# Recognition of the regulatory protein AsnC by a minibinder

Target, AsnC from Burkholderiales: MDTLDQNLLGLLRADARMSVATLAKKLDVSRGTIDNRIRKLEERGIILGYTVRLRPEVETEDIVAWMSIAVEGHETRKIVSLLMGEPSVAGLHDTNGRWDLLAELRVPTIDQLSEVLDRLRTLKGIAATETSIHLKTFKAL

Starting minibinder, 88 residues: SIEREIEKVAEHIREEYGLRNIKPKIEYYEYDIIVTLEATDKDGEEFEIFLFADRKTEKLIQANMVDENDNFRPLAVLYGDRIIYFPR

The site centred on a target helix bearing Arg77, Lys78, Val80, Ser81, Leu82, Met84 and Gly85. Beside it lay Arg119 and Thr122 of another helix, and Leu123 and Lys124 in a loop. The binder faced this basic, partly hydrophobic surface with its strands and loops.

All structures and effects described here were computed, with each model judged at its interface, and none was measured. Each mutant was compared with the reference, the best design up to that point. Mutated residues always belong to the binder, and the residues they touch to the target.

## The strands over the target's central helix

The first mutant had leucine in place of Glu27, which formed a salt bridge with target Lys78, and histidine in place of Phe52, which lay against Ser81 and Leu82. It was a far poorer predicted binder. Leu27 only packed against Lys78, which also lost binder Tyr29 and Ile34, and His52 touched Leu82 and Gly85. Losing a charge pair and making a hydrophobic contact more polar could both have been costly.

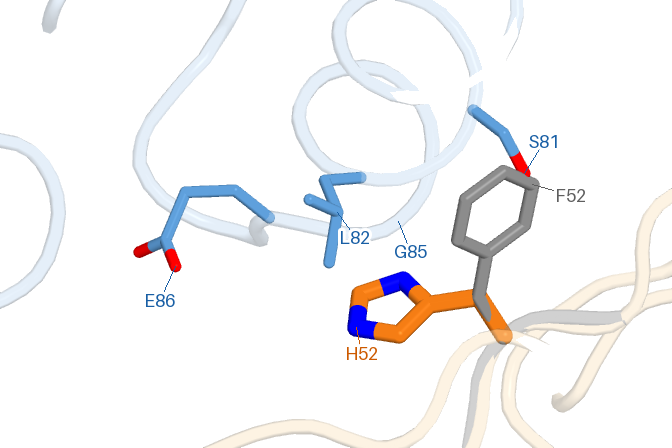
Histidine (orange) in place of Phe52 (gray), with target Ser81, Leu82, Gly85 and Glu86 in blue. Here and below, any dashes link polar atoms that lie close in one sampled model; only those that persist from model to model count as bonds in the text.

Methionine in place of Phe52 came with threonine in place of both Asn64, hydrogen-bonded to target Ser81, and Val66, which rested on Arg77. Predicted affinity decreased. Met52 touched only Leu82, while Thr64 kept the bond to the backbone of Ser81 but lost the one to its side chain. Thr66 stayed on Arg77. A looser hold on Ser81 was a plausible cause.

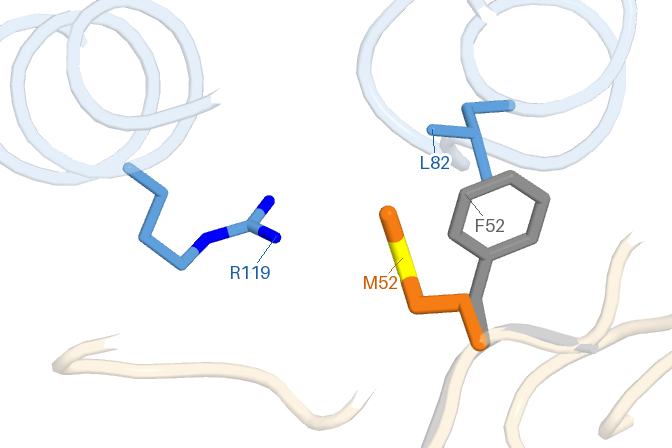
Methionine in place of Phe52, with target Leu82 and Arg119.

Lysine in place of Glu27 was paired with isoleucine in place of Tyr29, which hydrogen-bonded to target Lys78 and leaned on Leu123 and Lys124. Predicted affinity fell sharply, and the binder could not be placed reliably. Lys78 had lost polar partners and been offered a like charge, which probably disfavored docking.

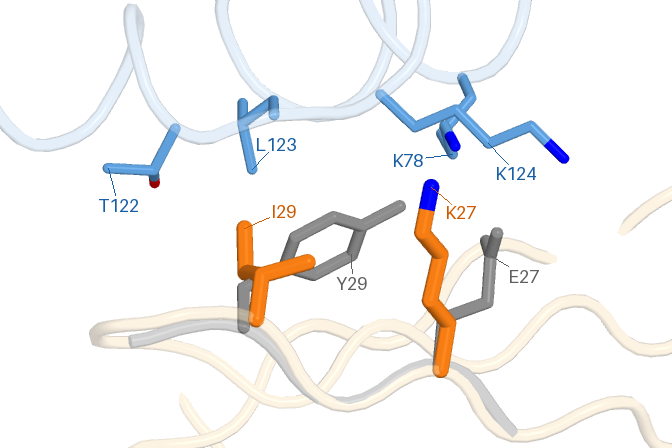
Isoleucine in place of Tyr29 and lysine in place of Glu27, laid onto the reference pose by target Lys78, Thr122, Leu123 and Lys124.

Another mutant carried alanine in place of Val66 and isoleucine in place of Asp67, whose backbone hydrogen-bonded to target Arg77. It was a much poorer predicted binder, with no dependable binding position. Alanine offered the arginine less surface, and isoleucine may have distorted the neighboring turn.

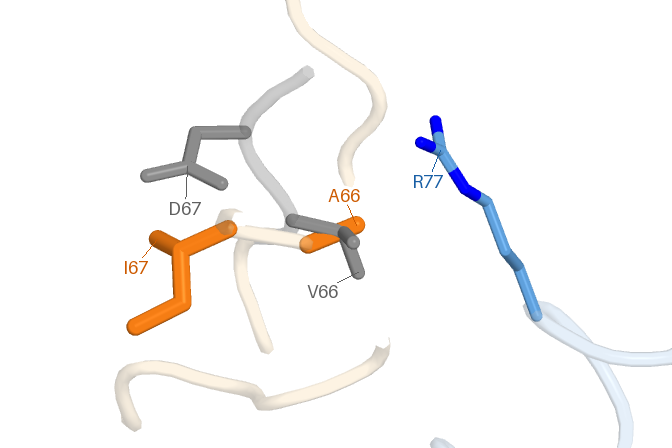
Alanine in place of Val66 and isoleucine in place of Asp67, laid onto the reference pose by target Arg77.

Asparagine in place of Tyr29 was combined with tyrosine in place of Asp70, a salt-bridge partner of target Arg77. Predicted affinity decreased. Asn29 only grazed Thr122 and Leu123, and Tyr70 packed on Arg77 without an opposing charge. The salt bridge from binder Asp32 to target Arg119 and the backbone bond from binder Glu68 to Arg77 also disappeared, suggesting weaker anchoring on both sides.

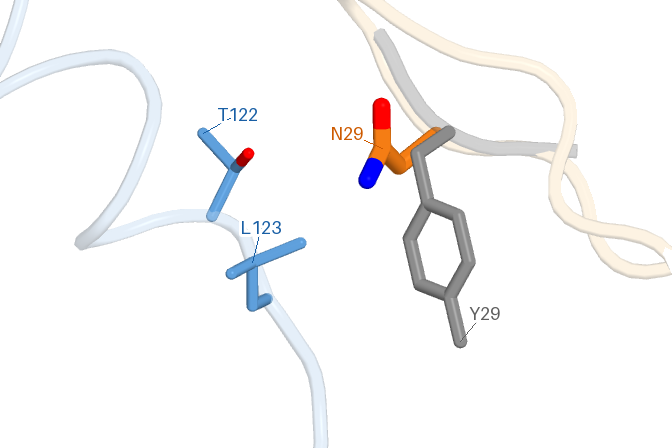
Asparagine in place of Tyr29, with target Thr122 and Leu123.

Tyrosine in place of Phe52 and tryptophan in place of Val66 enlarged the side chains over target Leu82 and Arg77. The result was a poorer predicted binder. Trp66 packed on Arg77 and Val80 and hydrogen-bonded to Arg77 and Ser81, but the binder shifted. Tyr52 moved to Gly85 and Glu86, binder Glu27 and Tyr29 lost their bonds to Lys78, and binder Asp32 approached the like-charged Glu86. The added bulk probably displaced the sheet.

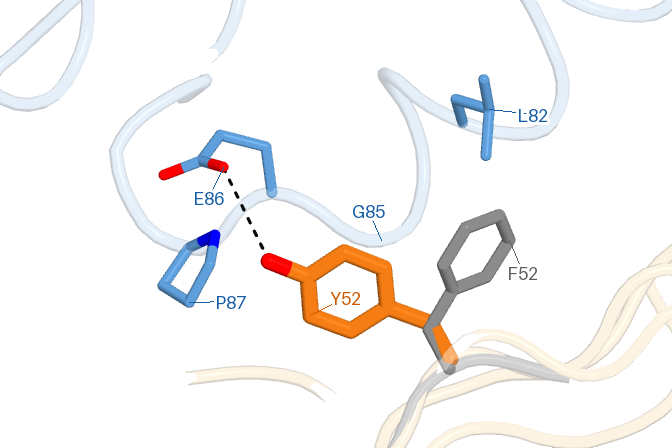
Tyrosine in place of Phe52, with target Leu82, Gly85, Glu86 and Pro87.

## The target's Met84 patch and Lys124 loop

One mutant had valine in place of Ile34, serine in place of Asp70 and isoleucine in place of Phe72. Ile34 had touched target Lys78, Asp70 had paired with Arg77, and Phe72 had covered Arg77, Val80, Ser81 and Met84. Predicted affinity dropped steeply, and no trustworthy pose emerged. The smaller side chains presumably gave up too much packing and charge pairing together.

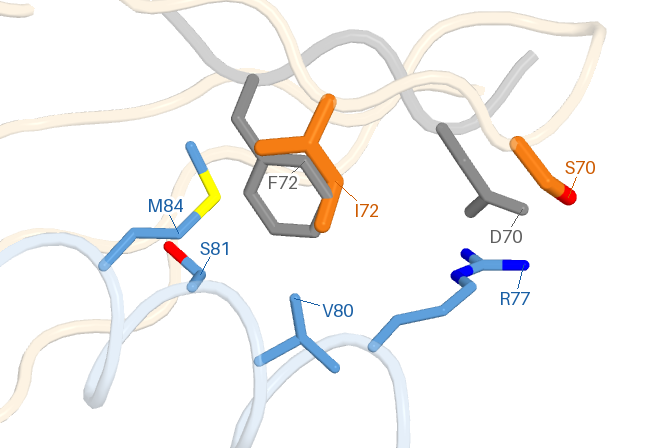
Isoleucine in place of Phe72 and serine in place of Asp70, with target Arg77, Val80, Ser81 and Met84.

Tyrosine in place of Phe72 was tried with serine in place of Gln62, which hydrogen-bonded to the target backbone at Ser81 and Leu82. Predicted affinity increased, and this mutant became the reference. Tyr72 still covered Arg77, Val80 and Met84, Ser62 touched Gly85, and binder Asn64 reached Met84. The bonds from Gln62 were gone, as was the bridge from binder Asp32 to target Arg119. The shorter serine may have let the sheet settle, but the contacts did not clearly explain the gain.

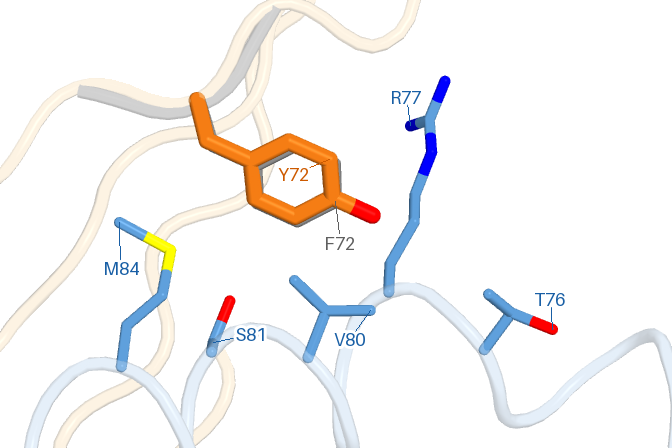
Tyrosine in place of Phe72, with target Thr76, Arg77, Val80, Ser81 and Met84.

Tryptophan in place of Tyr29 came with arginine in place of Glu30 and proline in place of Asp70. Tyr29 had rested on target Leu123 and Lys124, Glu30 had brushed Thr122, and Asp70 had paired with Arg77. This was a poorer predicted binder. Trp29 added packing on Lys78, but Arg30 found no lasting partner and Pro70 scarcely reached Arg77. Removing acids opposite a basic surface likely outweighed the larger ring.

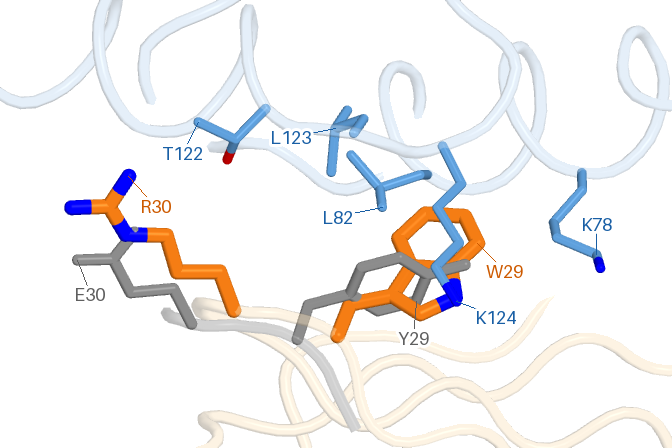
Tryptophan in place of Tyr29 and arginine in place of Glu30, with target Lys78, Leu82, Thr122, Leu123 and Lys124.

Glutamine in place of Tyr29 was joined by tyrosine in place of Asp32, which by then only skimmed target Leu123. The mutant was a better predicted binder and became the reference. Gln29 packed on Lys124 and hydrogen-bonded to its backbone. Tyr32 lay against Leu82, Arg119 and Leu123 and hydrogen-bonded to Arg119. Its ring and hydroxyl seemed well suited to leucines beside an arginine, although either mutation could have supplied the gain.

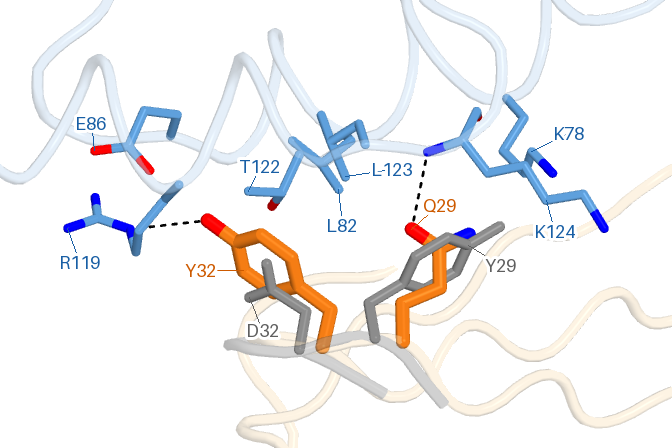
Glutamine in place of Tyr29 and tyrosine in place of Asp32, with target Lys78, Leu82, Arg119, Leu123 and Lys124.

## The target's Arg77 and Lys78

Arginine in place of Glu48, which paired with target Arg77, accompanied leucine in place of Phe50, which spanned Arg77, Lys78 and Ser81. Predicted affinity decreased greatly. Arg48 had no steady partner, Leu50 hardly met Lys78, and the binder slid, breaking the links from its Glu27, Gln29 and Ile34. Charge reversal and the loss of a broad ring probably undermined the centre of the interface.

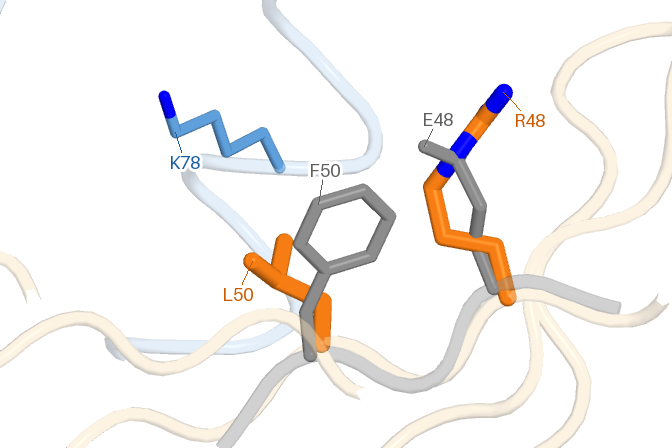
Leucine in place of Phe50 and arginine in place of Glu48, with target Lys78.

Lysine in place of Glu27, then bridging target Lys78 and Lys124, was combined with tyrosine in place of Val66, which sat on Arg77. This too was a far poorer predicted binder. Tyr66 touched Arg77 and Ser81, but Lys27 held nothing, and the shifted binder lost contacts with Thr122, Leu123 and Lys124. Both repulsion at position 27 and crowding at 66 were consistent with earlier mutants.

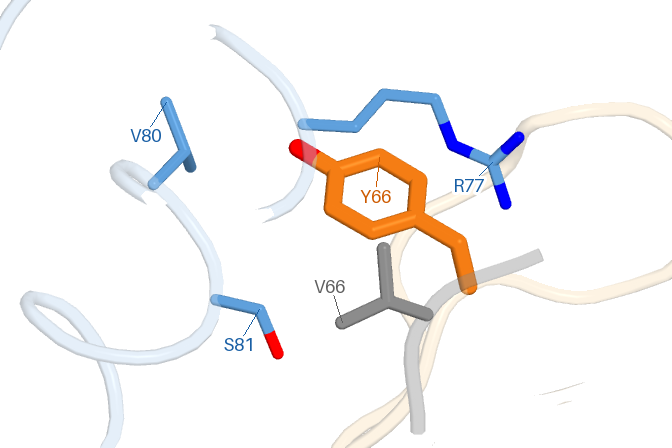
Tyrosine in place of Val66, with target Arg77, Val80 and Ser81.

## The rim and the outlying positions

Glutamine in place of Phe86 and asparagine in place of Pro87 altered residues that lay on target Leu48 and brushed Arg44, respectively. Predicted affinity was essentially unchanged, and the mutations were not kept. Neither new residue held the target, so these outer contacts apparently mattered little.

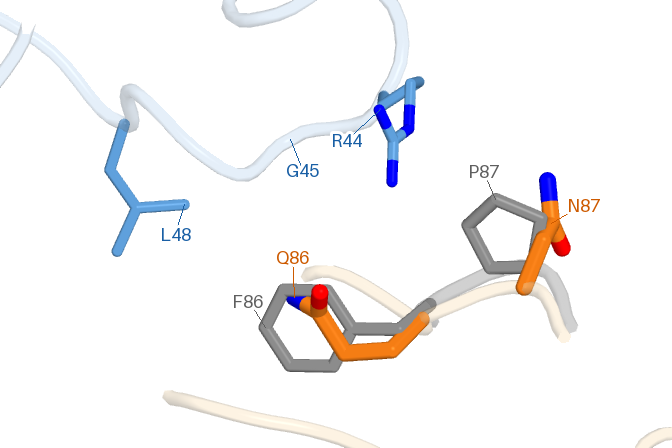
Glutamine in place of Phe86 and asparagine in place of Pro87, with target Arg44, Gly45 and Leu48.

The next mutant had glutamate in place of Gln29, lysine in place of Thr40 and arginine in place of Val77. Of these, only Gln29 had steadily touched the target, at Lys124. Predicted affinity increased, making this the reference. Glu29 kept the hold on Lys124 and added a salt bridge to Lys78. The binder's new Arg77 hydrogen-bonded to the backbone of target Met84 and packed on Gly85, while Lys40 stayed clear. The new polar links at positions 29 and 77 probably helped, in unknown shares.

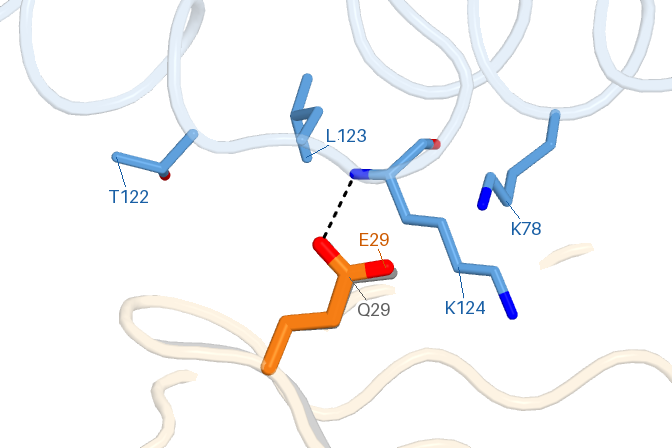
Glutamate in place of Gln29, with target Lys78, Thr122, Leu123 and Lys124.

Lysine in place of Glu46 and tyrosine in place of Phe47 changed residues with no lasting target contact. The mutant was a comparable predicted binder, and the reference stood. Neither new side chain engaged the target. Binder Glu27 lost its bridge to target Lys78, perhaps tolerably because Glu29 also served that lysine.

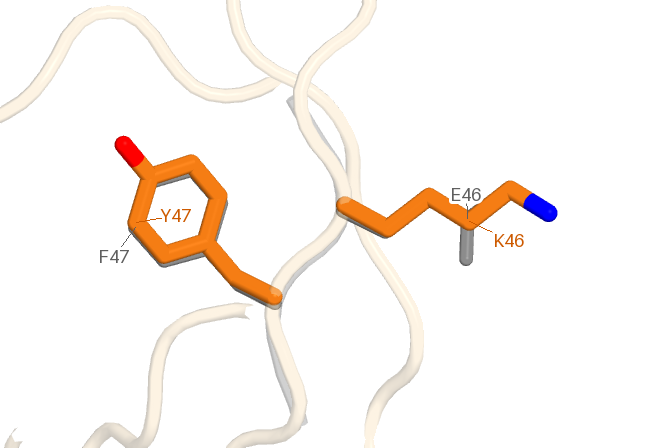
Lysine in place of Glu46 and tyrosine in place of Phe47, with no target residue near enough to draw.

Lysine in place of Glu46 was also tried with arginine in place of Lys8, a helix residue likewise out of contact. Predicted affinity stayed about level, and neither mutation was retained. Both positions remained off the interface, which likely explained the indifference.

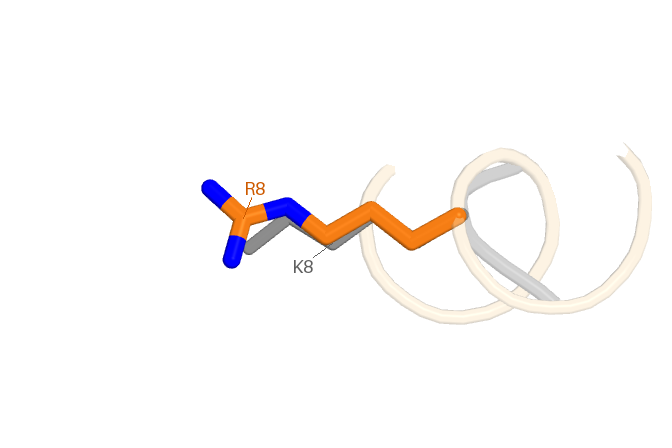
Arginine in place of Lys8, with no target residue near enough to draw.

## The target's Leu123 and the central helix

Arginine in place of Tyr32, tyrosine in place of Phe50 and threonine in place of binder Arg77 came together. Tyr32 had held target Leu82, Arg119 and Leu123, Phe50 had spanned target Arg77, Lys78 and Ser81, and binder Arg77 had bonded to Met84. Predicted affinity fell steeply. Arg32 hydrogen-bonded to Thr122 and the backbone of Arg119 but left Leu82. Tyr50 kept the same partners, Thr77 had none, and binder Glu29 lost its bridge to Lys78. Lost anchors and a positive charge beside Arg119 were plausible causes.

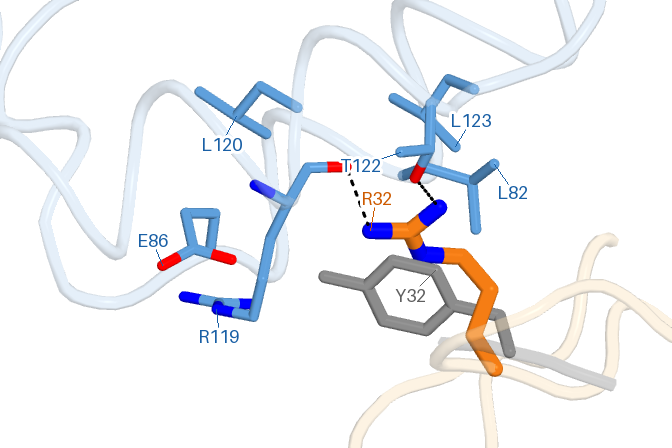
Arginine in place of Tyr32, with target Leu82, Glu86, Arg119, Leu120, Thr122 and Leu123.

Tyrosine in place of Phe50 was also paired with tyrosine in place of Glu29, the partner of target Lys78 and Lys124. This was a poorer predicted binder. Tyr29 hydrogen-bonded to Lys78 and packed on Leu123 and Lys124, but lacked the salt bridge and the backbone bond. Tyr50 again kept its partners, so the loss of glutamate was the more visible explanation, though a cost from the hydroxyl at position 50 could not be excluded.

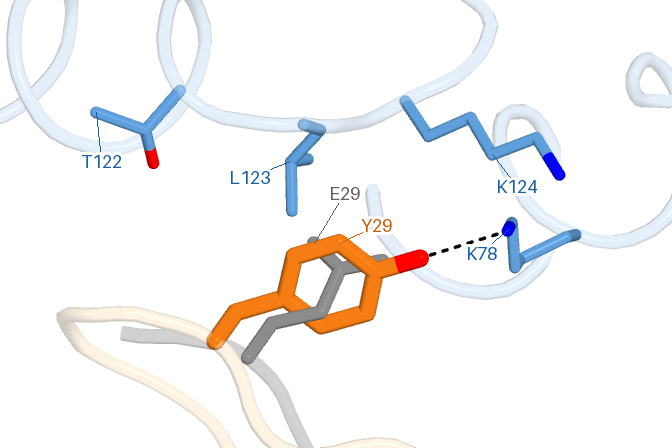
Tyrosine in place of Glu29, with target Lys78, Thr122, Leu123 and Lys124.

## What the target wants from a binder

The best design carried Glu29, Tyr32, Lys40, Ser62, Tyr72 and Arg77. It was a far better predicted binder than the starting design, with a confidently modelled interface.

Its sequence: SIEREIEKVAEHIREEYGLRNIKPKIEYEEYYIIVTLEAKDKDGEEFEIFLFADRKTEKLISANMVDENDNYRPLARLYGDRIIYFPR

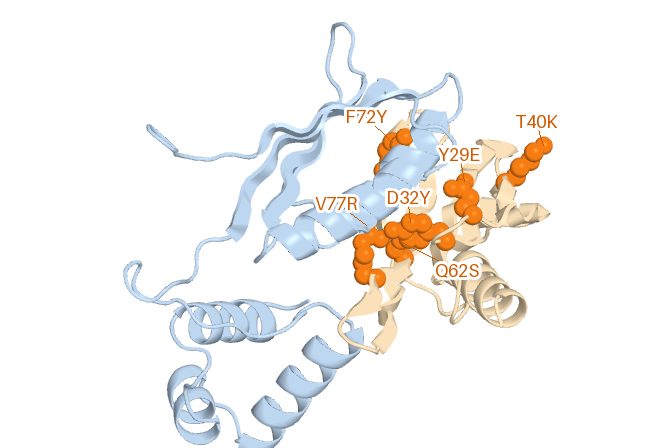
The final complex, with the target in pale blue, the binder in pale orange and the side chains that differ from the start as orange spheres.

Because mutations came in groups, the evidence for any single position was indirect. The predictions favored acids around the target's basic pair: binder Glu48 and Asp70 for Arg77, and Glu27 and Glu29 for Lys78, with Glu29 also holding the backbone of Lys124.

Between those charges they favored aromatic packing, with binder Phe50 and Phe52 over the central helix, Tyr72 on target Val80 and Met84, and Tyr32 among target Leu82, Arg119 and Leu123. A compact Val66 suited target Arg77. Binder Asn64 and Arg77 supplied hydrogen bonds to the target backbone at Ser81 and Met84, while binder positions 8, 46, 47, 86 and 87 appeared tolerant.

The predictions argued against positive charges at binder positions 27, 32 and 48, bulky rings at 66, removal of the acid at 70, and smaller or non-aromatic side chains at 50, 52 and 72.